The target is a glutaredoxin-like domain (DUF836) from Corynebacterium kutscheri.

Target sequence: MQHIVELMVRETCGSCKRIAEQIRPVIKQYNAIFIIRDVDLDPALSSEFGDRVPVIVVDGEEFACWEVDNNELAQALL

Starting nanobody, numbered sequentially along the chain: QVQLQESGGGLVQAGGSLRLSCAASGTGLRIEEMGWYRQAPGKEREFVAAIESDGITTYADSVKGRFTISRDNAKNTVYLQMNSLKPEDTAVYYCAVIATPGGSPVLRSYWGQGTQVTVSS

Computed backbone of the complex, before any changes:
């Protein structure tokens, strides 16, 4: 199954780049689709995620916010 | 604004080759990763290949040994050399880029419009 990982970010997010770089290797290891979305480009995303970025969403369901365990993410991408 | 321009798609017979190109442009654009995804009729979009700014490459198992990704950092352009093409490679191929625009510290994904690749038997 081809998994989709979305990372919700915004310009003012201090940790978003670190989280993106942390999870990118795991996502590539499992050949998942990675999409980094700027929540301020979509009012629905800004409303749902904007106060909690970075948010990691796997296959449409929120997986983690602020920090993420790469081993847990890997298990979700099996 | 970040813009991606794909080219090189078309119709080819099985066993043939195509080379896709995608040029990224934008003020102050710093590109961390460039890649290719594809979507066949009636299927979900899938990962094909990616290349990082330092040259590290990743390939989907279905294309290993047949496809080669490369990039020209001076032109902000990614290429996909597709050899030994099969009918199952028929899809719209999308360029995707992970980058920071305009000096932003935050990475974002950008997608092209797609280019059709059709492999006839």
């Amino acid at each position: 199954m081809q998994h989709i990982v979305e990372l919700m970010v915004r310009e003012t997010c201090g940790s978003c780049k670190r989280i993106a770089e942390q999870i990118r290797p795991v996502i590539k290891q499992y050949n998942a689709i990675f999409i980094i979305r700027d929540v301020d480009l979509d009012p629905a995303l800004s409303s749902e995620f904007g106060d909690r970025v970075p948010v990691i969403v796997v296959d449409g369901e929120e997986f983690a916010c602020w920090e993420v365990d790469n081993n847990e993410l890997a298990q979700a991408l099996l | 604004q970040v813009q991606l321009q794909e080219s090189g798609g078309g119709l080819v017979q099985a066993g043939g080759s195509l080379r896709l190109s995608c040029a990224a442009s934008g003020t102050g654009l710093r590109i961390e990763e460039m890649g290719w995804y594809r979507q066949a009729p009636g299927k979900e979009r899938e990962f094909v290949a990616a290349i990082e700014s330092d040259g590290i490459t990743t390939y989907a198992d279905s294309v290993k040994g047949r496809f080669t990704i490369s990039r020209d950092n001076a032109k902000n352009t990614v290429y996909l050399q597709m050899n030994s093409l099969k009918p199952e490679d028929t899809a719209v191929y999308y360029c995707a880029v992970i980058a920071t625009p305009g000096g932003s510290p935050v990475l974002r994904s950008y997608w092209g419009q797609g280019t059709q690749v059709t492999v006839s038997s």

All structures and outcomes here come from a predictive model, not from laboratory measurement.

## Candidate 1

Binder Y59, in CDR2, only grazes target N31. What does Y59->F do?

Result: Computed binding goes down, and the starting design remains the parent. F59 grazes the same residue, so the contacts do not explain the cost of removing the hydroxyl.

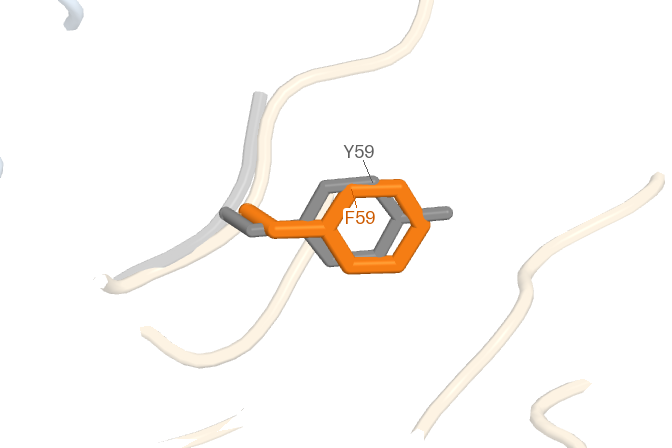
Y59->F, with no target residue near enough to draw; close-ups show old side chains in gray, new ones in orange and target residues in blue. These views use one predicted model apiece and draw its polar contacts as dashes; the discussion ignores those that don't recur across predictions.

## Candidate 2

In CDR3, binder V106 rests against target V9 and E11, and binder L107 against target K17. How does V106->T with L107->F fare?

Result: It ranks far lower, and the model cannot place the binder confidently. Added polarity at 106, added bulk at 107, or both may spoil the fit.

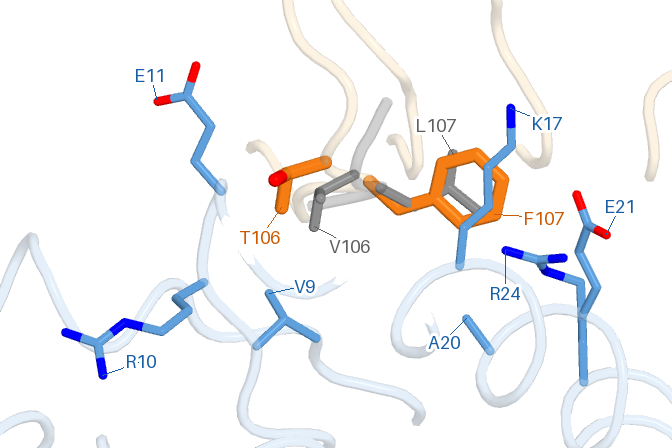
V106->T and L107->F near target V9, E11 and K17.

## Candidate 3

In CDR3, binder I98 lies against target F34 and I36, while binder P101 makes no lasting contact. What follows from I98->D with P101->L?

Result: The modelled interaction gets stronger, and this becomes the parent. D98 still touches target I36 and forms a salt bridge with target R24. Binder E32 gains a bridge to target K17 and binder L107 reaches target I36, while binder E52 loses its bridges to target R24 and K28. The new charge pair at 98 plausibly helps, though neither change is tested alone.

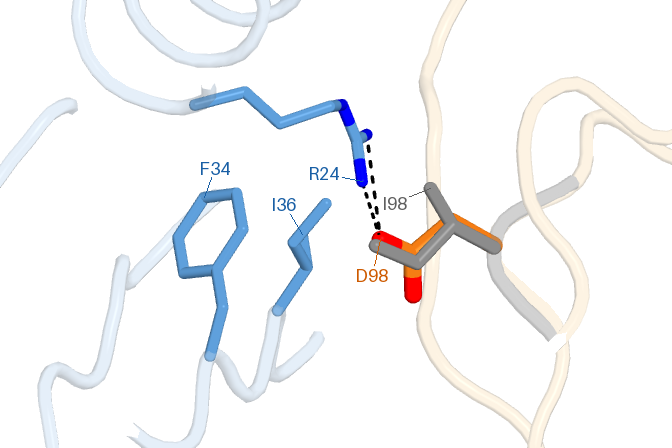
I98->D with target R24, F34 and I36.

## Candidate 4

Binder S109, in CDR3, lies along target strand residues I35 and I36, hydrogen bonding to the latter's backbone through its own backbone and hydroxyl. What does S109->F do?

Result: Computed binding drops sharply, with no reliable pose. Phenylalanine lacks the hydroxyl and is probably too large to sit so close to the strand.

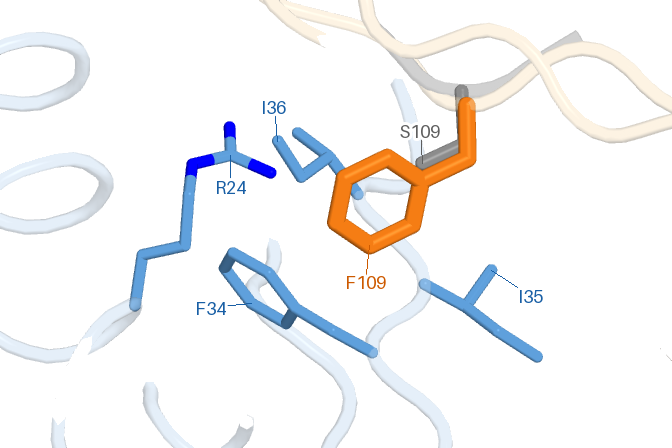
S109->F laid onto the parent's pose, with target R24, F34, I35 and I36.

## Candidate 5

Binder V106 nestles against target V9, R10 and E11. How does V106->W compare?

Result: It is far less likely to bind, by the model, which finds no convincing arrangement. The large indole ring probably cannot fit where valine does.

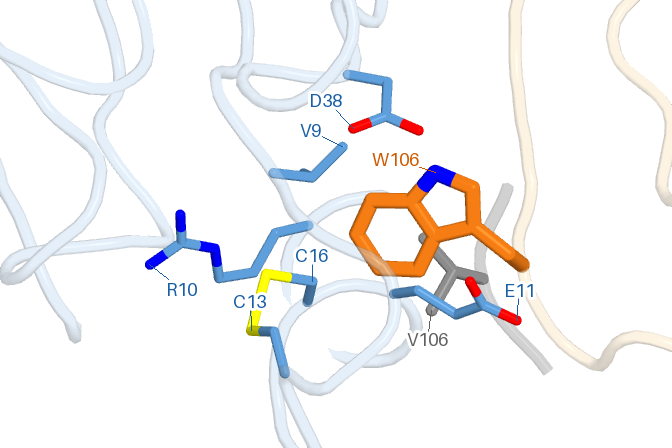
V106->W near target V9, R10 and E11.

## Candidate 6

In CDR3, binder R108 forms salt bridges with target E11 and D38, while binder L101 has no regular partner. What happens with L101->V and R108->P?

Result: The pair underperforms badly in silico, leaving the pose uncertain. Proline removes the positive charge and restricts the backbone, making it the likelier cause.

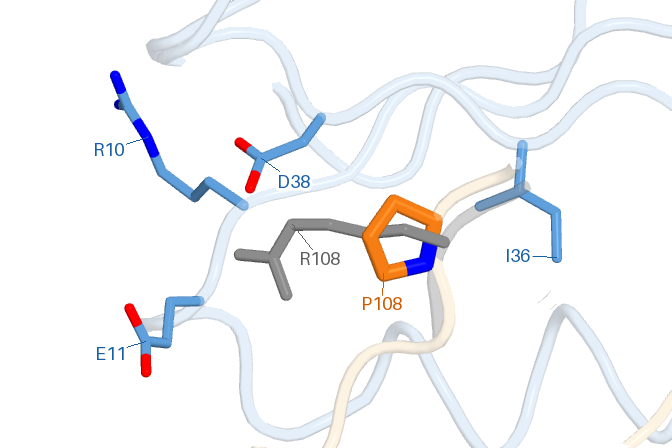
R108->P with target R10, E11, I36 and D38.

## Candidate 7

Binder R30, in CDR1, has no persistent contact in the parent, and binder Y59 skims target N31. Where does R30->S with Y59->D rank?

Result: It ranks higher, and both changes are carried forward. Contacts at both positions stay the same and offer no explanation. A more negative binder may suit target K17, R24 and K28, but neither change can be credited separately.

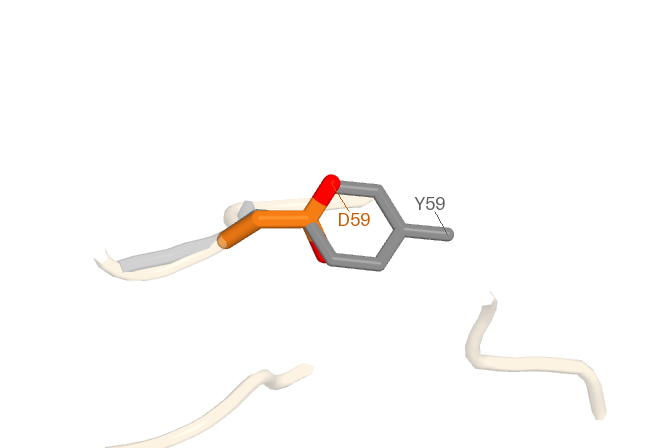
Y59->D, with no target residue close enough to show.

## Candidate 8

Binder E33, in CDR1, forms salt bridges with target R24 and K28, which binder E52, in CDR2, only brushes. What do E33->G and E52->I do?

Result: The modelled interaction gets much weaker, and no dependable pose emerges. Removing both acids probably leaves these basic helix residues short of partners.

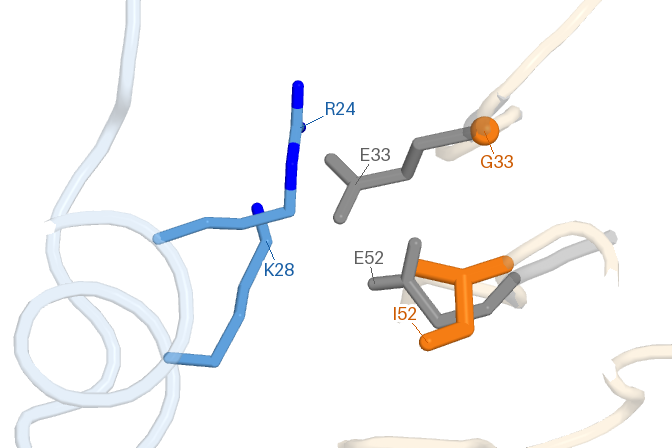
E33->G and E52->I laid onto the parent's pose, with target R24 and K28.

## Candidate 9

Binder E32, in CDR1, pairs with target K17 but sits near the like-charged target E21. Binder E52 lightly touches target R24 and K28. How does E32->Y with E52->D fare?

Result: Computed binding falls steeply, and the binder's placement is unresolved. Losing the salt bridge may outweigh any relief from repulsion, although the shorter acid at 52 could also contribute.

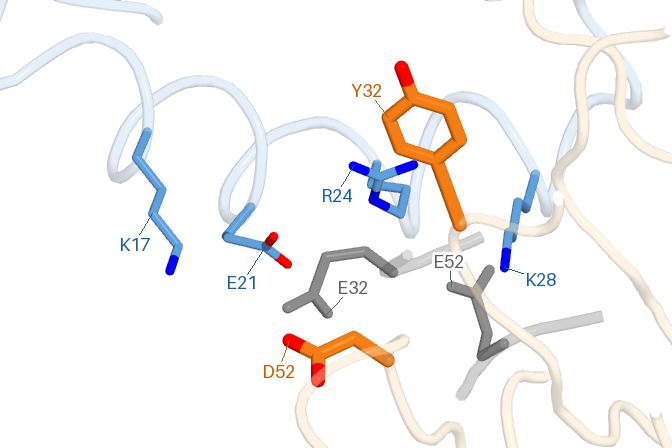
E32->Y and E52->D with target K17, E21, R24 and K28.

## Candidate 10

Binder R108 pairs with target E11 and D38, and binder S109 hydrogen bonds to target I36. What follows from R108->V with S109->Q?

Result: The candidate ranks far below the parent, without a trustworthy pose. Either the lost charge or a longer side chain beside the target strand could be responsible.

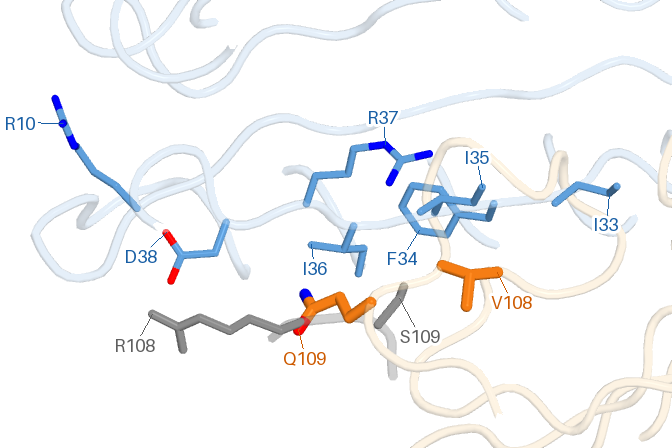
R108->V and S109->Q laid onto the parent's pose, near target I35, I36 and D38.

## Candidate 11

Binder P105, in CDR3, just reaches target E11 and K17, while binder R108 bridges to target E11 and D38. What do P105->E and R108->L do?

Result: They underperform heavily in silico. E105 grazes only target K17, and L108 rests on target I36 and D38 without salt bridges. Binder S104 loses its hydrogen bond to target E11, and binder V106 its contact with target V9, suggesting that the loop loosens.

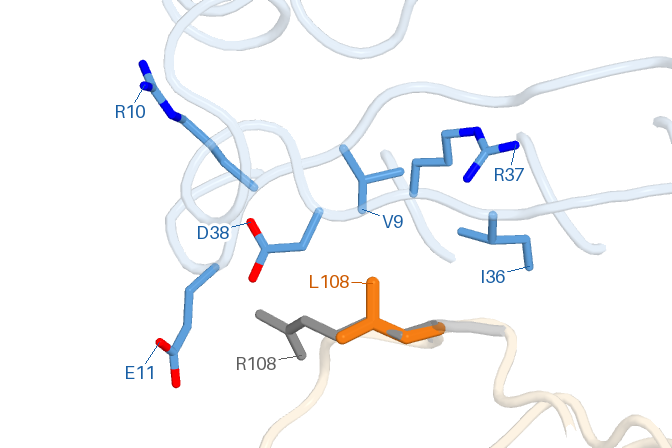
R108->L near target E11, I36 and D38.

## Candidate 12

Binder R108 both touches target D38 and pairs with its charge and that of target E11. What does R108->L do alone?

Result: Computed binding again goes far down, so this change suffices for a large loss. L108 meets target I36 and D38, the same contacts of binder S104 and V106 disappear, and binder D98 leaves target I36. Nonpolar contact apparently cannot replace the salt bridges.

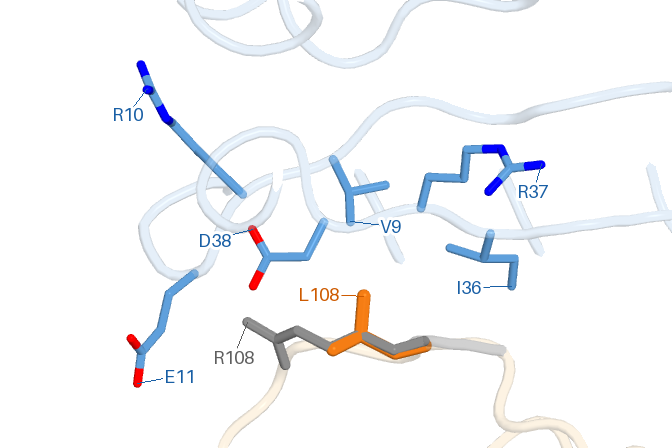
R108->L with target V9, E11, I36 and D38.

## Candidate 13

Binder D59 skims target N31, and the hydroxyl of binder S109 bonds to the backbone of target I36. How does D59->Q with S109->A compare?

Result: It is much less likely to bind, by the model, and has no settled pose. Alanine is too small to crowd the strand, so the missing hydroxyl is a suspect, as is the lost charge at 59.

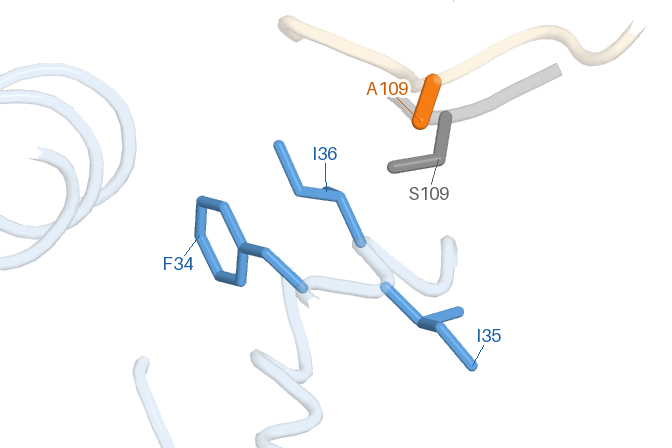
S109->A with target F34, I35 and I36.

## Candidate 14

Binder L107 lies against target K17 and I36, while binder D59 hardly meets target N31. What happens with D59->I and L107->I?

Result: The modelled interaction weakens greatly. I107 keeps both partners, and I59 gains a backbone hydrogen bond to target Q2. Binder F47 loses its own bond to that residue and meets target I33, which binder R45 leaves. The framework may be seated less well, but the changes cannot be separated.

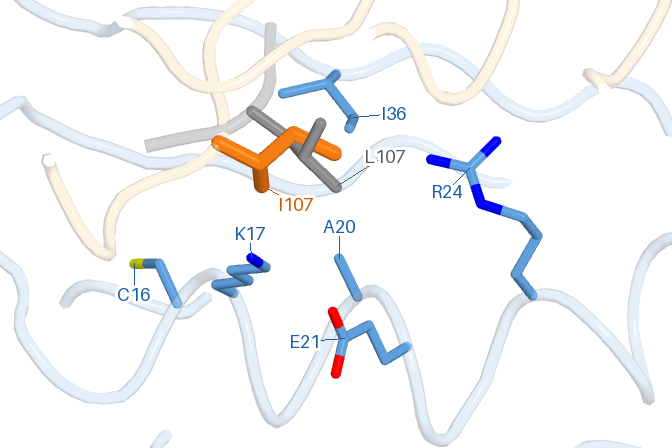
L107->I near target K17, A20 and I36.

## Candidate 15

Binder E33 pairs with target R24 and K28, and binder S109 hydrogen bonds to target I36. Where does E33->D with S109->P rank?

Result: It ranks far lower, and the model cannot settle on a complex. Proline has neither a hydroxyl nor a backbone NH to offer the strand, and aspartate may be too short for its partners. Either could explain the drop.

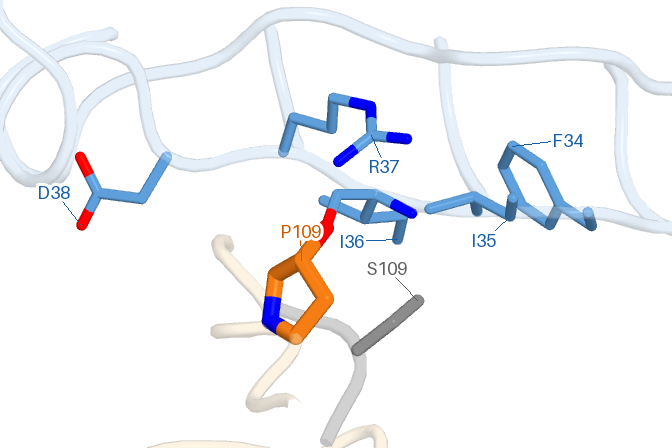
S109->P near target F34, I35 and I36.

## Candidate 16

Binder R108 forms salt bridges with target E11 and D38. What does R108->Y do?

Result: Computed binding falls a long way. Y108 touches target V9 and D38 and hydrogen bonds to the backbone of target E11, but the bridges vanish, as does the bond from binder S104 to target E11. As with leucine, new contacts seem a poor substitute for positive charge.

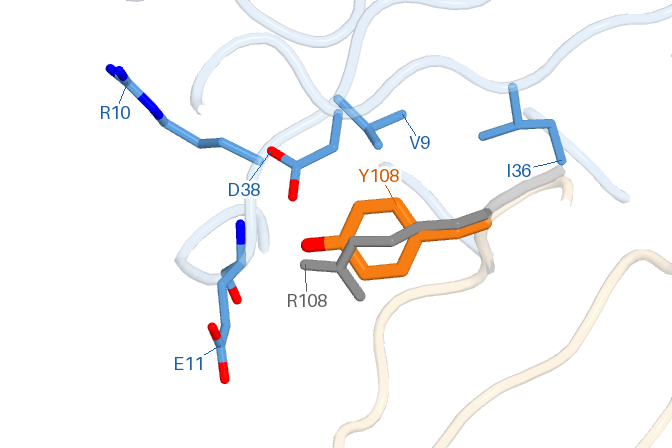
R108->Y near target V9, E11 and D38.

## Candidate 17

Binder I56, in CDR2, has no consistent contact with the target. How does I56->T fare?

Result: It outperforms the parent in silico and takes its place. T56 has no consistent contact either, so the interface does not explain the gain. A smaller, polar residue may simply suit this loop.

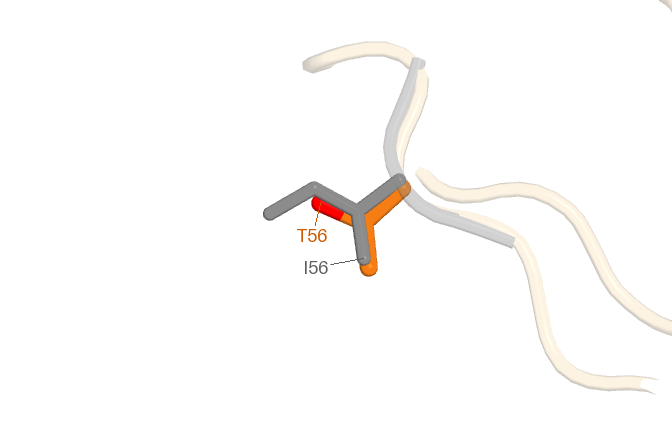
I56->T, with no target residue within drawing range.

## Candidate 18

Binder D98 pairs with target R24 and touches target I36, while binder G102, in CDR3, has no stable contact. What follows from D98->I with G102->S?

Result: The modelled interaction gets much weaker, and the parent stays. I98 returns to target F34 and I36, and binder E52 regains its bridge to target R24. Binder V106 loses target R10, and binder L107 loses target I36. Together with candidate 3, this suggests that an acid suits position 98, though G102->S may share the blame.

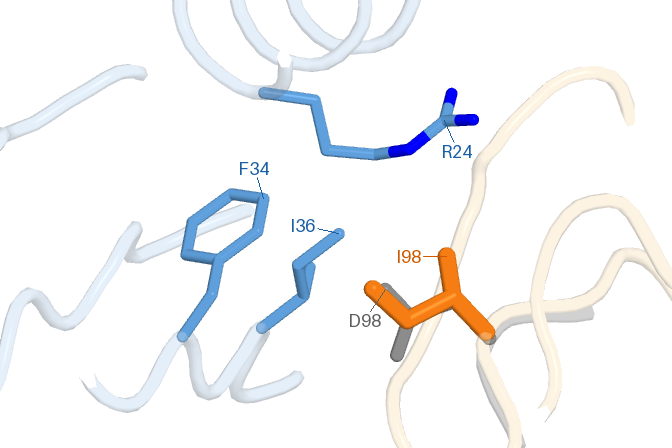
D98->I with target R24, F34 and I36.

## The final design

The best design is candidate 17, which carries R30->S, I56->T, Y59->D, I98->D and P101->L. It ranks far above the start, with a confidently predicted interface.

Final sequence: QVQLQESGGGLVQAGGSLRLSCAASGTGLSIEEMGWYRQAPGKEREFVAAIESDGTTTDADSVKGRFTISRDNAKNTVYLQMNSLKPEDTAVYYCAVDATLGGSPVLRSYWGQGTQVTVSS

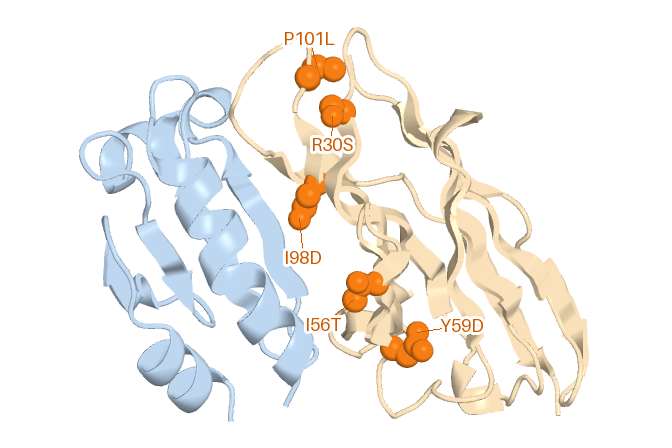
The final complex, with the target in pale blue, the binder in pale orange and side chains that differ from the start as orange spheres.

## What this target wants

The predictions favor matching charges at two patches. The target's basic helix residues take binder acids: E32 for target K17, E33 for target R24 and K28, and D98 for target R24. Target E11 and D38 take binder R108, for which neither leucine nor tyrosine substitutes.

They also favor a close fit along the target strand, with a small, hydrogen-bonding serine at binder 109 against target I35 and I36. Nearby, compact V106 and L107 supply packing for the binder. Its framework residues Y37, R45 and W111 cover target I33, though no candidate changes them.

The clearest things to avoid, by the model, are losing the charge at binder 108 and placing large aromatics at 106 or 109. Altering the acids at 32, 33 and 98 also looks unfavorable, although that evidence comes only from paired changes.